# Fitting a nanobody to the helix and strand of an NYN domain

How does a binder cover a greasy patch that has charged residues at its edge? That is the problem posed by this site on an NYN domain-containing protein from Suessiales. A helix, a strand and a loop present valines, prolines and leucines alongside glutamates and serines. Burying the hydrocarbon is generally favorable, but polar groups that lose their water need new hydrogen-bond partners.

Target sequence: MAKRCTLLMDSDVHGPPSWPVALEVVRSEGSLVSASIFIAEGTGFTMDTDWGKRLQELGIEPKVVPAKEASIELCAEAMRLVMEEDVNVVCLAVKEDDFATLSQKLRTAGNTAGKQFSILEIGSLGDS

Starting nanobody: QVQLVESGGGSVQPGGSLRLSCVVSGYTSSVSYMGWFRQVPGKGLEWVSGIIRISGIKYYADSVKGRFTISQDNAKNTVYLQMNSLKPEDTAMYYCAALLYAIAGGIYQPYWGKGTQVTVSS

This is the structural model for those sequences.
Amino acid sequence: MAKRCTLLMDSDVHGPPSWPVALEVVRSEGSLVSASIFIAEGTGFTMDTDWGKRLQELGIEPKVVPAKEASIELCAEAMRLVMEEDVNVVCLAVKEDDFATLSQKLRTAGNTAGKQFSILEIGSLGDS
Amino acid sequence: QVQLVESGGGSVQPGGSLRLSCVVSGYTSSVSYMGWFRQVPGKGLEWVSGIIRISGIKYYADSVKGRFTISQDNAKNTVYLQMNSLKPEDTAMYYCAALLYAIAGGIYQPYWGKGTQVTVSS
Repeated sequence: MAKRCTLLMDSDVHGPPSWPVALEVVRSEGSLVSASIFIAEGTGFTMDTDWGKRLQELGIEPKVVPAKEASIELCAEAMRLVMEEDVNVVCLAVKEDDFATLSQKLRTAGNTAGKQFSILEIGSLGDS
Repeated sequence: QVQLVESGGGSVQPGGSLRLSCVVSGYTSSVSYMGWFRQVPGKGLEWVSGIIRISGIKYYADSVKGRFTISQDNAKNTVYLQMNSLKPEDTAMYYCAALLYAIAGGIYQPYWGKGTQVTVSS
């Protein structure tokens, strides 16, 4: 049975050249259930921008969030996917400094919910 | 110990060509991405081109599209960047980078080469 994977990206460190790379890496782990990228409000992003058109082409869902709430929203989406979509592999493409904190929060939430899942880090090769 | 070693840099006149090579040593079985970045002194790092090992899909920055070609030889764990129609603005230190899977840590780990200089001038 293939693993059920999600990709959750922080747009600050993963710009458009990184998006196909992250997707291919996650697809090598199992079936991709969803892919999302968290984009700060006030960046000018809309679905009509170059970013919006590319994200739609790649099947990555943009989630526009207040700049200081990306970590909270990312964790909320991860746990929703684990609980509601039977995701068992959570792939994080986030800042190095954020990965340890986010993974600890997710492991704690998973333990509280009685859910087993793996967390993988996708290292950044640069921003846009 | 994983190392990325670039070669093929040098000086050429505008309109000239160079071919860069990047060899991965010390780890070969899980390379998912290899790519090229460049840096001009005093400026930030710029992504140039990349290739996804398994699918063979290739990507290019707009500034080099049509002039540069990335390719791979998986038997040699080598990625190439053929640079044609070189311009003075292509002058930079070129770095190879890779994402390598580390099973024990559950991470696609980024690795960088030390760089090779490309200079385009009359």

All structures and binding outcomes here are computational estimates, and none has been measured. Residues are numbered sequentially along each chain rather than by an antibody scheme. Each trial makes one mutation in the current lead, the best design so far.

## The CDR3 and CDR2 loops

Trial 1 is P110->L, in the binder's CDR3. Compared with the starting design, the predicted outcome is a loss. Leucine offers a larger hydrophobic side chain but gives up the ring that restrains proline's backbone. Neither design can be placed reliably on the target, so no particular contact can be blamed.

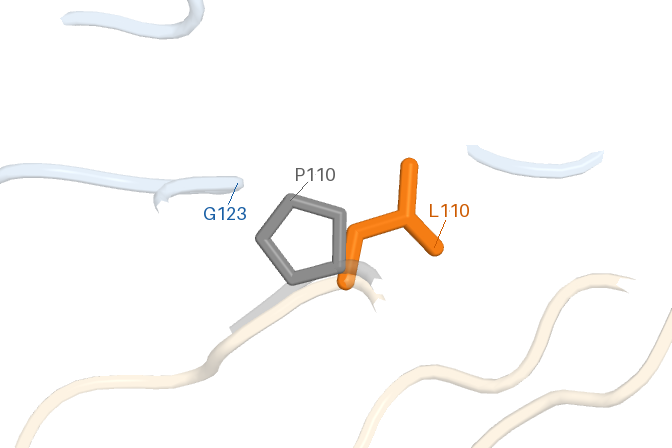
P110->L near target G123, with the old binder laid onto the new pose; the old side chain is gray, the new one orange and target residues blue. Each close-up shows one of several predicted models, with close polar atoms joined by dashes; the text follows the consensus of the predictions, so the two can differ.

Trial 2, P110->I, lowers predicted affinity relative to the current lead. The binding geometry is again uncertain. Since both aliphatic replacements fall short, proline's shape or stiffness may matter more here than added hydrocarbon.

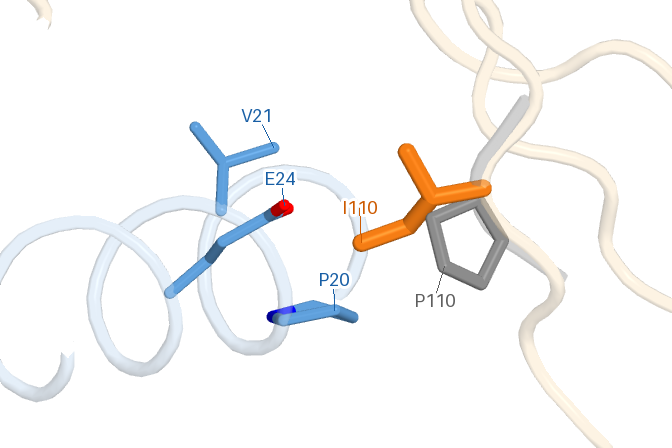
P110->I with target P20, V21 and E24, the old binder superimposed on the new pose.

Trial 3 makes Y108->V, also in CDR3. Taken on its own, it appears to disfavor binding in the model. Valine lacks tyrosine's reach, aromatic face and hydroxyl, but without a dependable pose it is unclear which is missed.

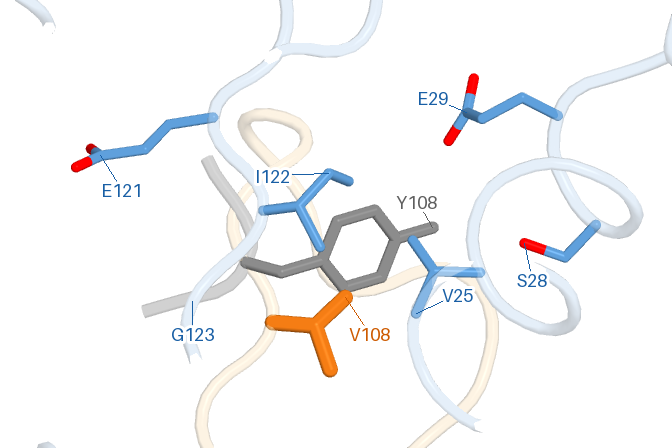
Y108->V among target V25, S28, E29, E121, I122 and G123.

In trial 4, the computed outcome for G106->R against the current lead is a loss. This CDR3 position goes from having no side chain to carrying a long, positive one. Arginine can pair with glutamate in principle, but no convincing arrangement on this acidic site emerges.

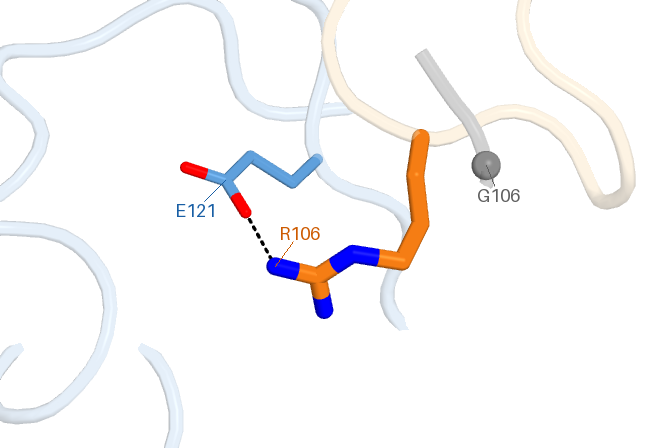
G106->R near target E121, with the old binder laid onto the new pose.

Trial 5, Y108->L, takes modelled affinity below that of the current lead. Leucine reaches further than valine, yet the complex remains poorly defined. Together, the two results suggest that hydrocarbon alone cannot stand in for this tyrosine.

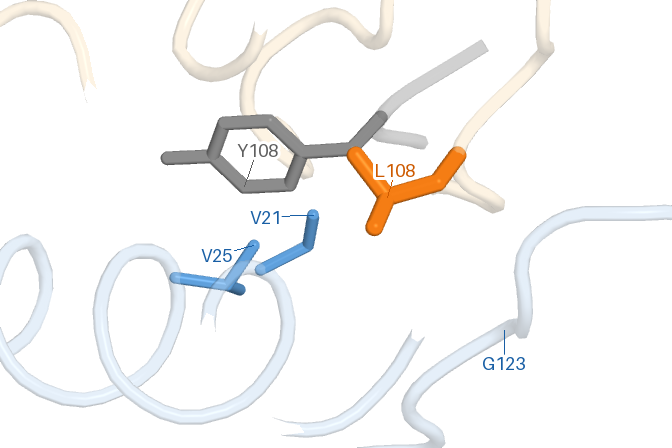
Y108->L with target V21, V25 and G123, the old binder overlaid on the new pose.

Trial 6 moves to CDR2 with S55->D, which is predicted to disfavor binding. Extra negative charge may be unwelcome near a glutamate-bearing site, although there is no trustworthy pose to support that idea. The starting design remains the current lead.

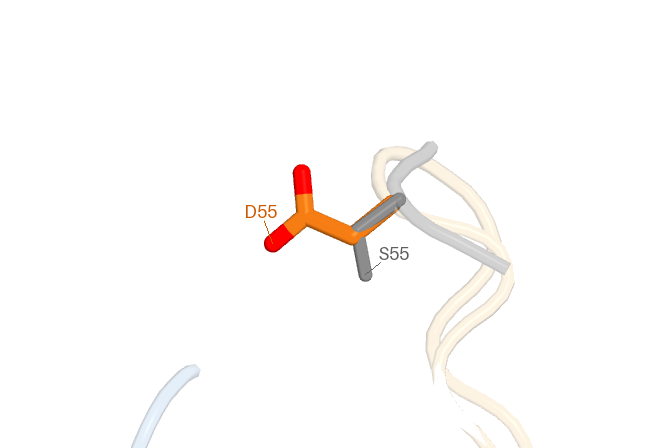
S55->D, with the old binder laid onto the new pose and no target residue near enough to draw.

## The CDR1 loop

Trial 7 is Y33->W, in CDR1. Set against the current lead, the predicted outcome is a gain. The nanobody now has a well-defined pose, with W33 lying against V21, E24 and V25 of the target helix and hydrogen bonding to E24.

Tryptophan plausibly suits this mixed surface because its broad indole can cover the valines while its ring NH can donate to a carboxylate. W33 is carried forward.

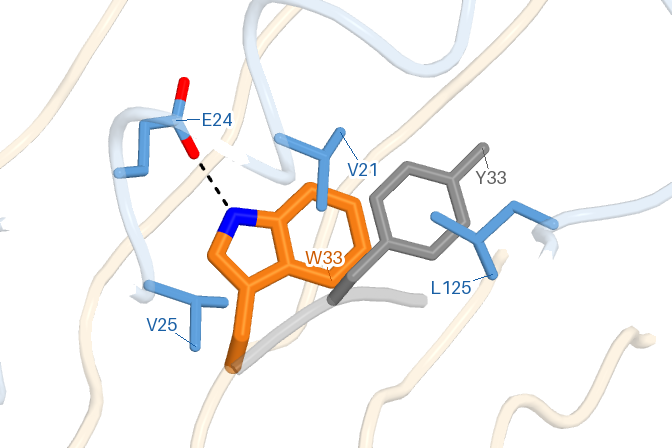
Y33->W beside target V21, E24, V25 and L125.

Trial 8, S29->F, raises predicted affinity over the new lead. Neither serine nor phenylalanine at this CDR1 position keeps a consistent contact with the target. Elsewhere, binder A97 comes to rest against target L125. The ring might help organize the binder's loops, but direct contacts do not explain the gain. F29 joins W33 in the current lead.

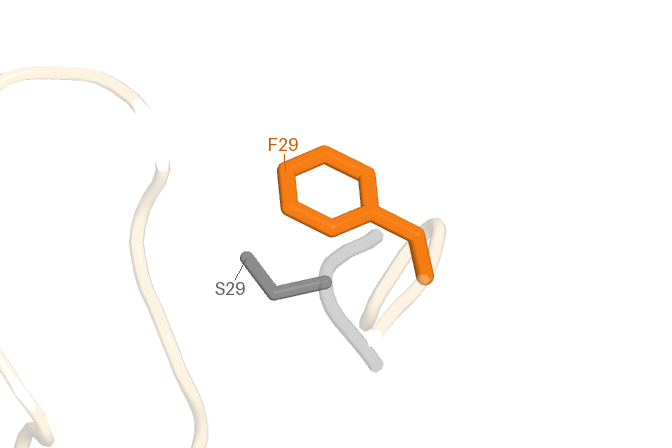
S29->F, with no target residue close enough to be shown.

## Along the target's strand and helix

Trial 9 makes G106->S in CDR3. By itself, it appears to strongly disfavor binding in the model. The glycine backbone hydrogen bonds to the backbone of E121 in the target strand, and serine keeps that bond, so the contacts alone do not account for the drop. The loop may need a conformation that comes easily only to glycine, or there may be too little room for a side chain.

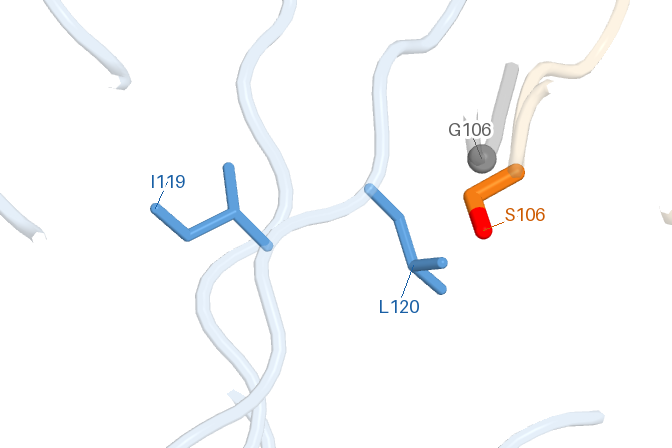
G106->S alongside target I119 and L120.

Trial 10, W33->Y, restores the original tyrosine, now with F29 present. Compared with the current lead, the computed outcome is a large loss. Tyrosine still touches target V21 and L125, but it gives up the contact with V25 and the hydrogen bond to E24.

The binder's framework also suffers: F37 parts from target V21, and L45 from target P17. This suggests that the indole helps seat a wider face of the nanobody against the helix.

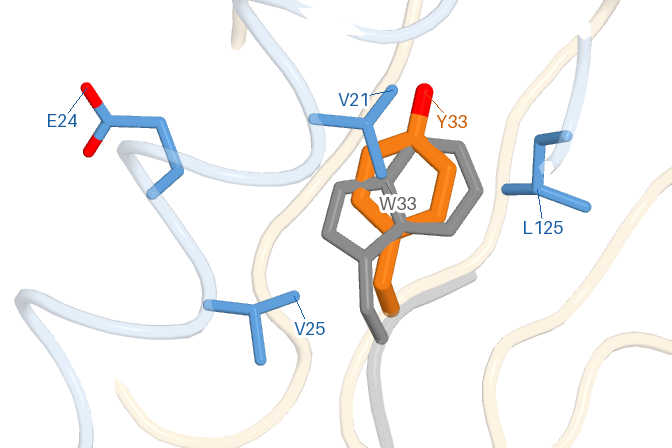
W33->Y beside target V21, E24, V25 and L125.

Trial 11, G106->M, sharply lowers predicted affinity relative to the current lead. Where glycine pairs its backbone with target E121, the methionine variant cannot be positioned reliably at all. Charged, small polar and hydrophobic replacements have each ranked lower, which points to a need for glycine itself.

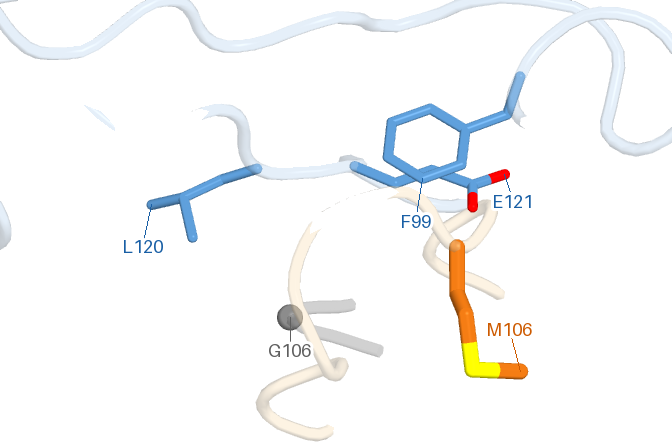
G106->M near target F99, L120 and E121, with the variant laid onto the earlier design's pose.

Trial 12 is Y101->W, in CDR3, and on its own it is predicted to weigh heavily against binding. The tyrosine only grazes target L120, and with tryptophan the pose becomes uncertain. Such a light contact says little about so large a change. The bulkier ring may crowd its neighbors or disturb the loop.

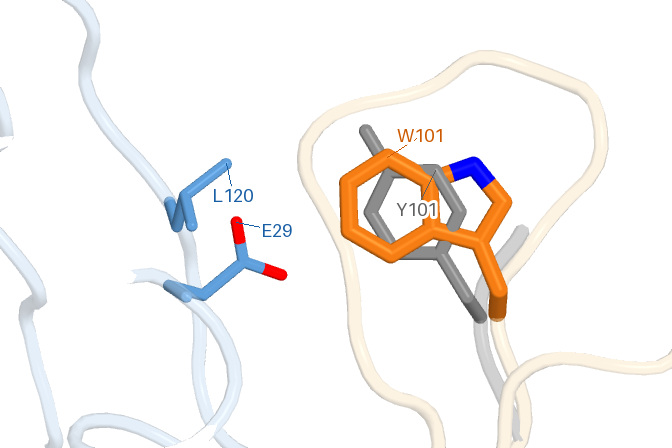
Y101->W with target E29 and L120.

In trial 13, the modelled outcome for W33->I against the current lead is a large loss. Tryptophan covers target V21, V25 and L125 and hydrogen bonds to E24, whereas isoleucine leaves no dependable complex. It is hydrophobic, but short and without a side-chain donor. As with tyrosine, the likely shortfall is the indole's combination of breadth and a well-placed NH.

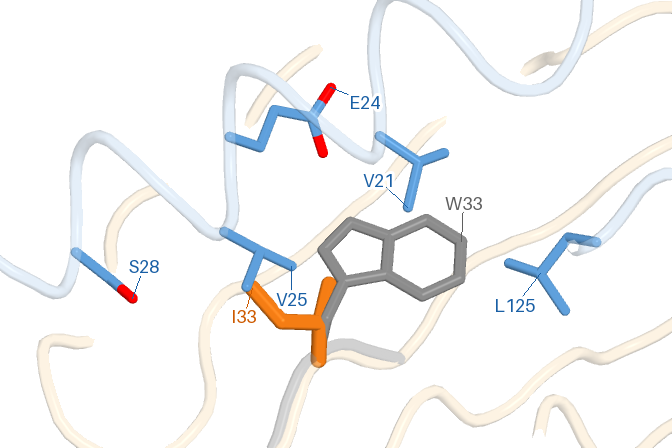
W33->I with target V21, E24, V25, S28 and L125, the variant superimposed on the earlier design's pose.

## Around the helix end and the target loop

Trial 14, V31->N in CDR1, raises predicted affinity over the current lead. Valine has no persistent partner on the target, while asparagine hydrogen bonds to S28 of the target helix. A small amide is a natural match for a serine hydroxyl, and the new bond probably contributes to the gain.

Other contacts shift too, as binder L99 picks up target G123 and binder I52 leaves target E24. N31 is kept alongside F29 and W33.

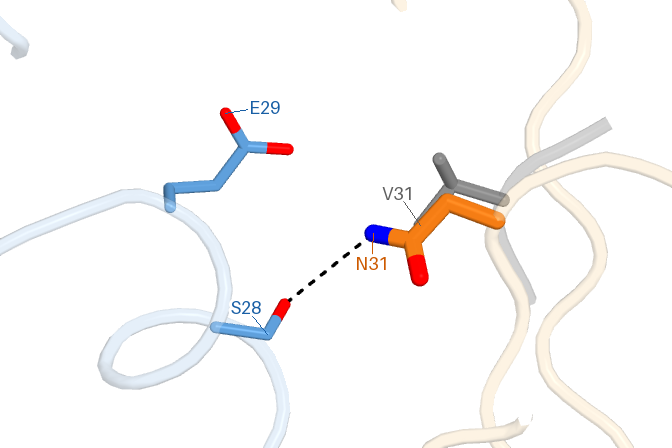
V31->N next to target S28 and E29.

Trial 15 makes A98->M at the base of CDR3. Taken alone, it appears to strongly disfavor binding in the model. Alanine just brushes target L125, and the methionine variant has no well-defined placement. The longer side chain may disrupt packing within the binder, though the contacts cannot establish this. A98 stays.

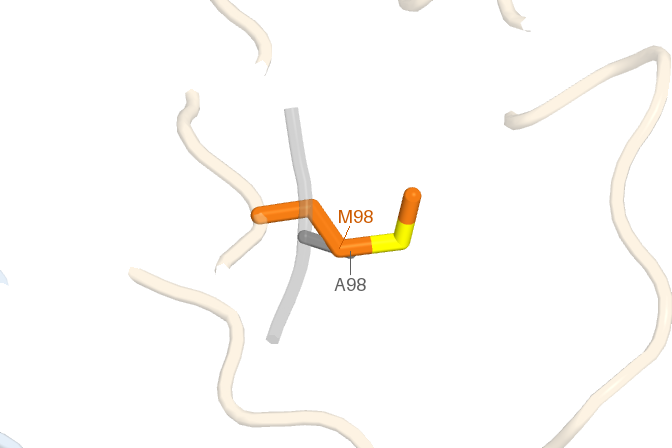
A98->M, with no target residue within drawing distance.

## The whole interface

The best design of the series comes from trial 14 and carries S29->F, V31->N and Y33->W. It ranks far above the start in predicted binding, and its interface is modelled with confidence.

Its sequence: QVQLVESGGGSVQPGGSLRLSCVVSGYTFSNSWMGWFRQVPGKGLEWVSGIIRISGIKYYADSVKGRFTISQDNAKNTVYLQMNSLKPEDTAMYYCAALLYAIAGGIYQPYWGKGTQVTVSS

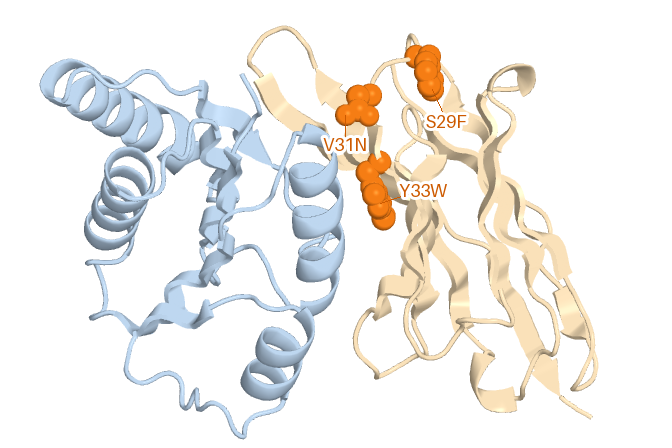
The final complex, with the target pale blue, the binder pale orange and side chains that differ from the start shown as orange spheres.

On the target helix, the predictions favor hydrophobic cover combined with hydrogen bonding. Binder position 33 does best with tryptophan, which spans target V21, V25 and nearby L125 while bonding to E24. Position 31 prefers asparagine to valine opposite target S28. The binder's F37, L45, W47, I52 and Y59 extend the contact along the helix, though no trial tests them.

Along the target strand, the predictions favor glycine at binder position 106 and tyrosine at 108. Both pair their backbones with target E121. Y108 also makes a backbone bond with target G123, lies against V25 and I122, and hydrogen bonds to E29. Proline is preferred at binder position 110, where it rests on the target loop from G123 to L125. Binder A97, L99 and W112 help surround that leucine.

Away from direct contact, phenylalanine is favored over serine at binder position 29. The changes to avoid, as predicted, are any of the tested side chains at 106, smaller residues at 33, aliphatic replacements at 108 or 110, extra bulk at 98 or 101, and aspartate at 55.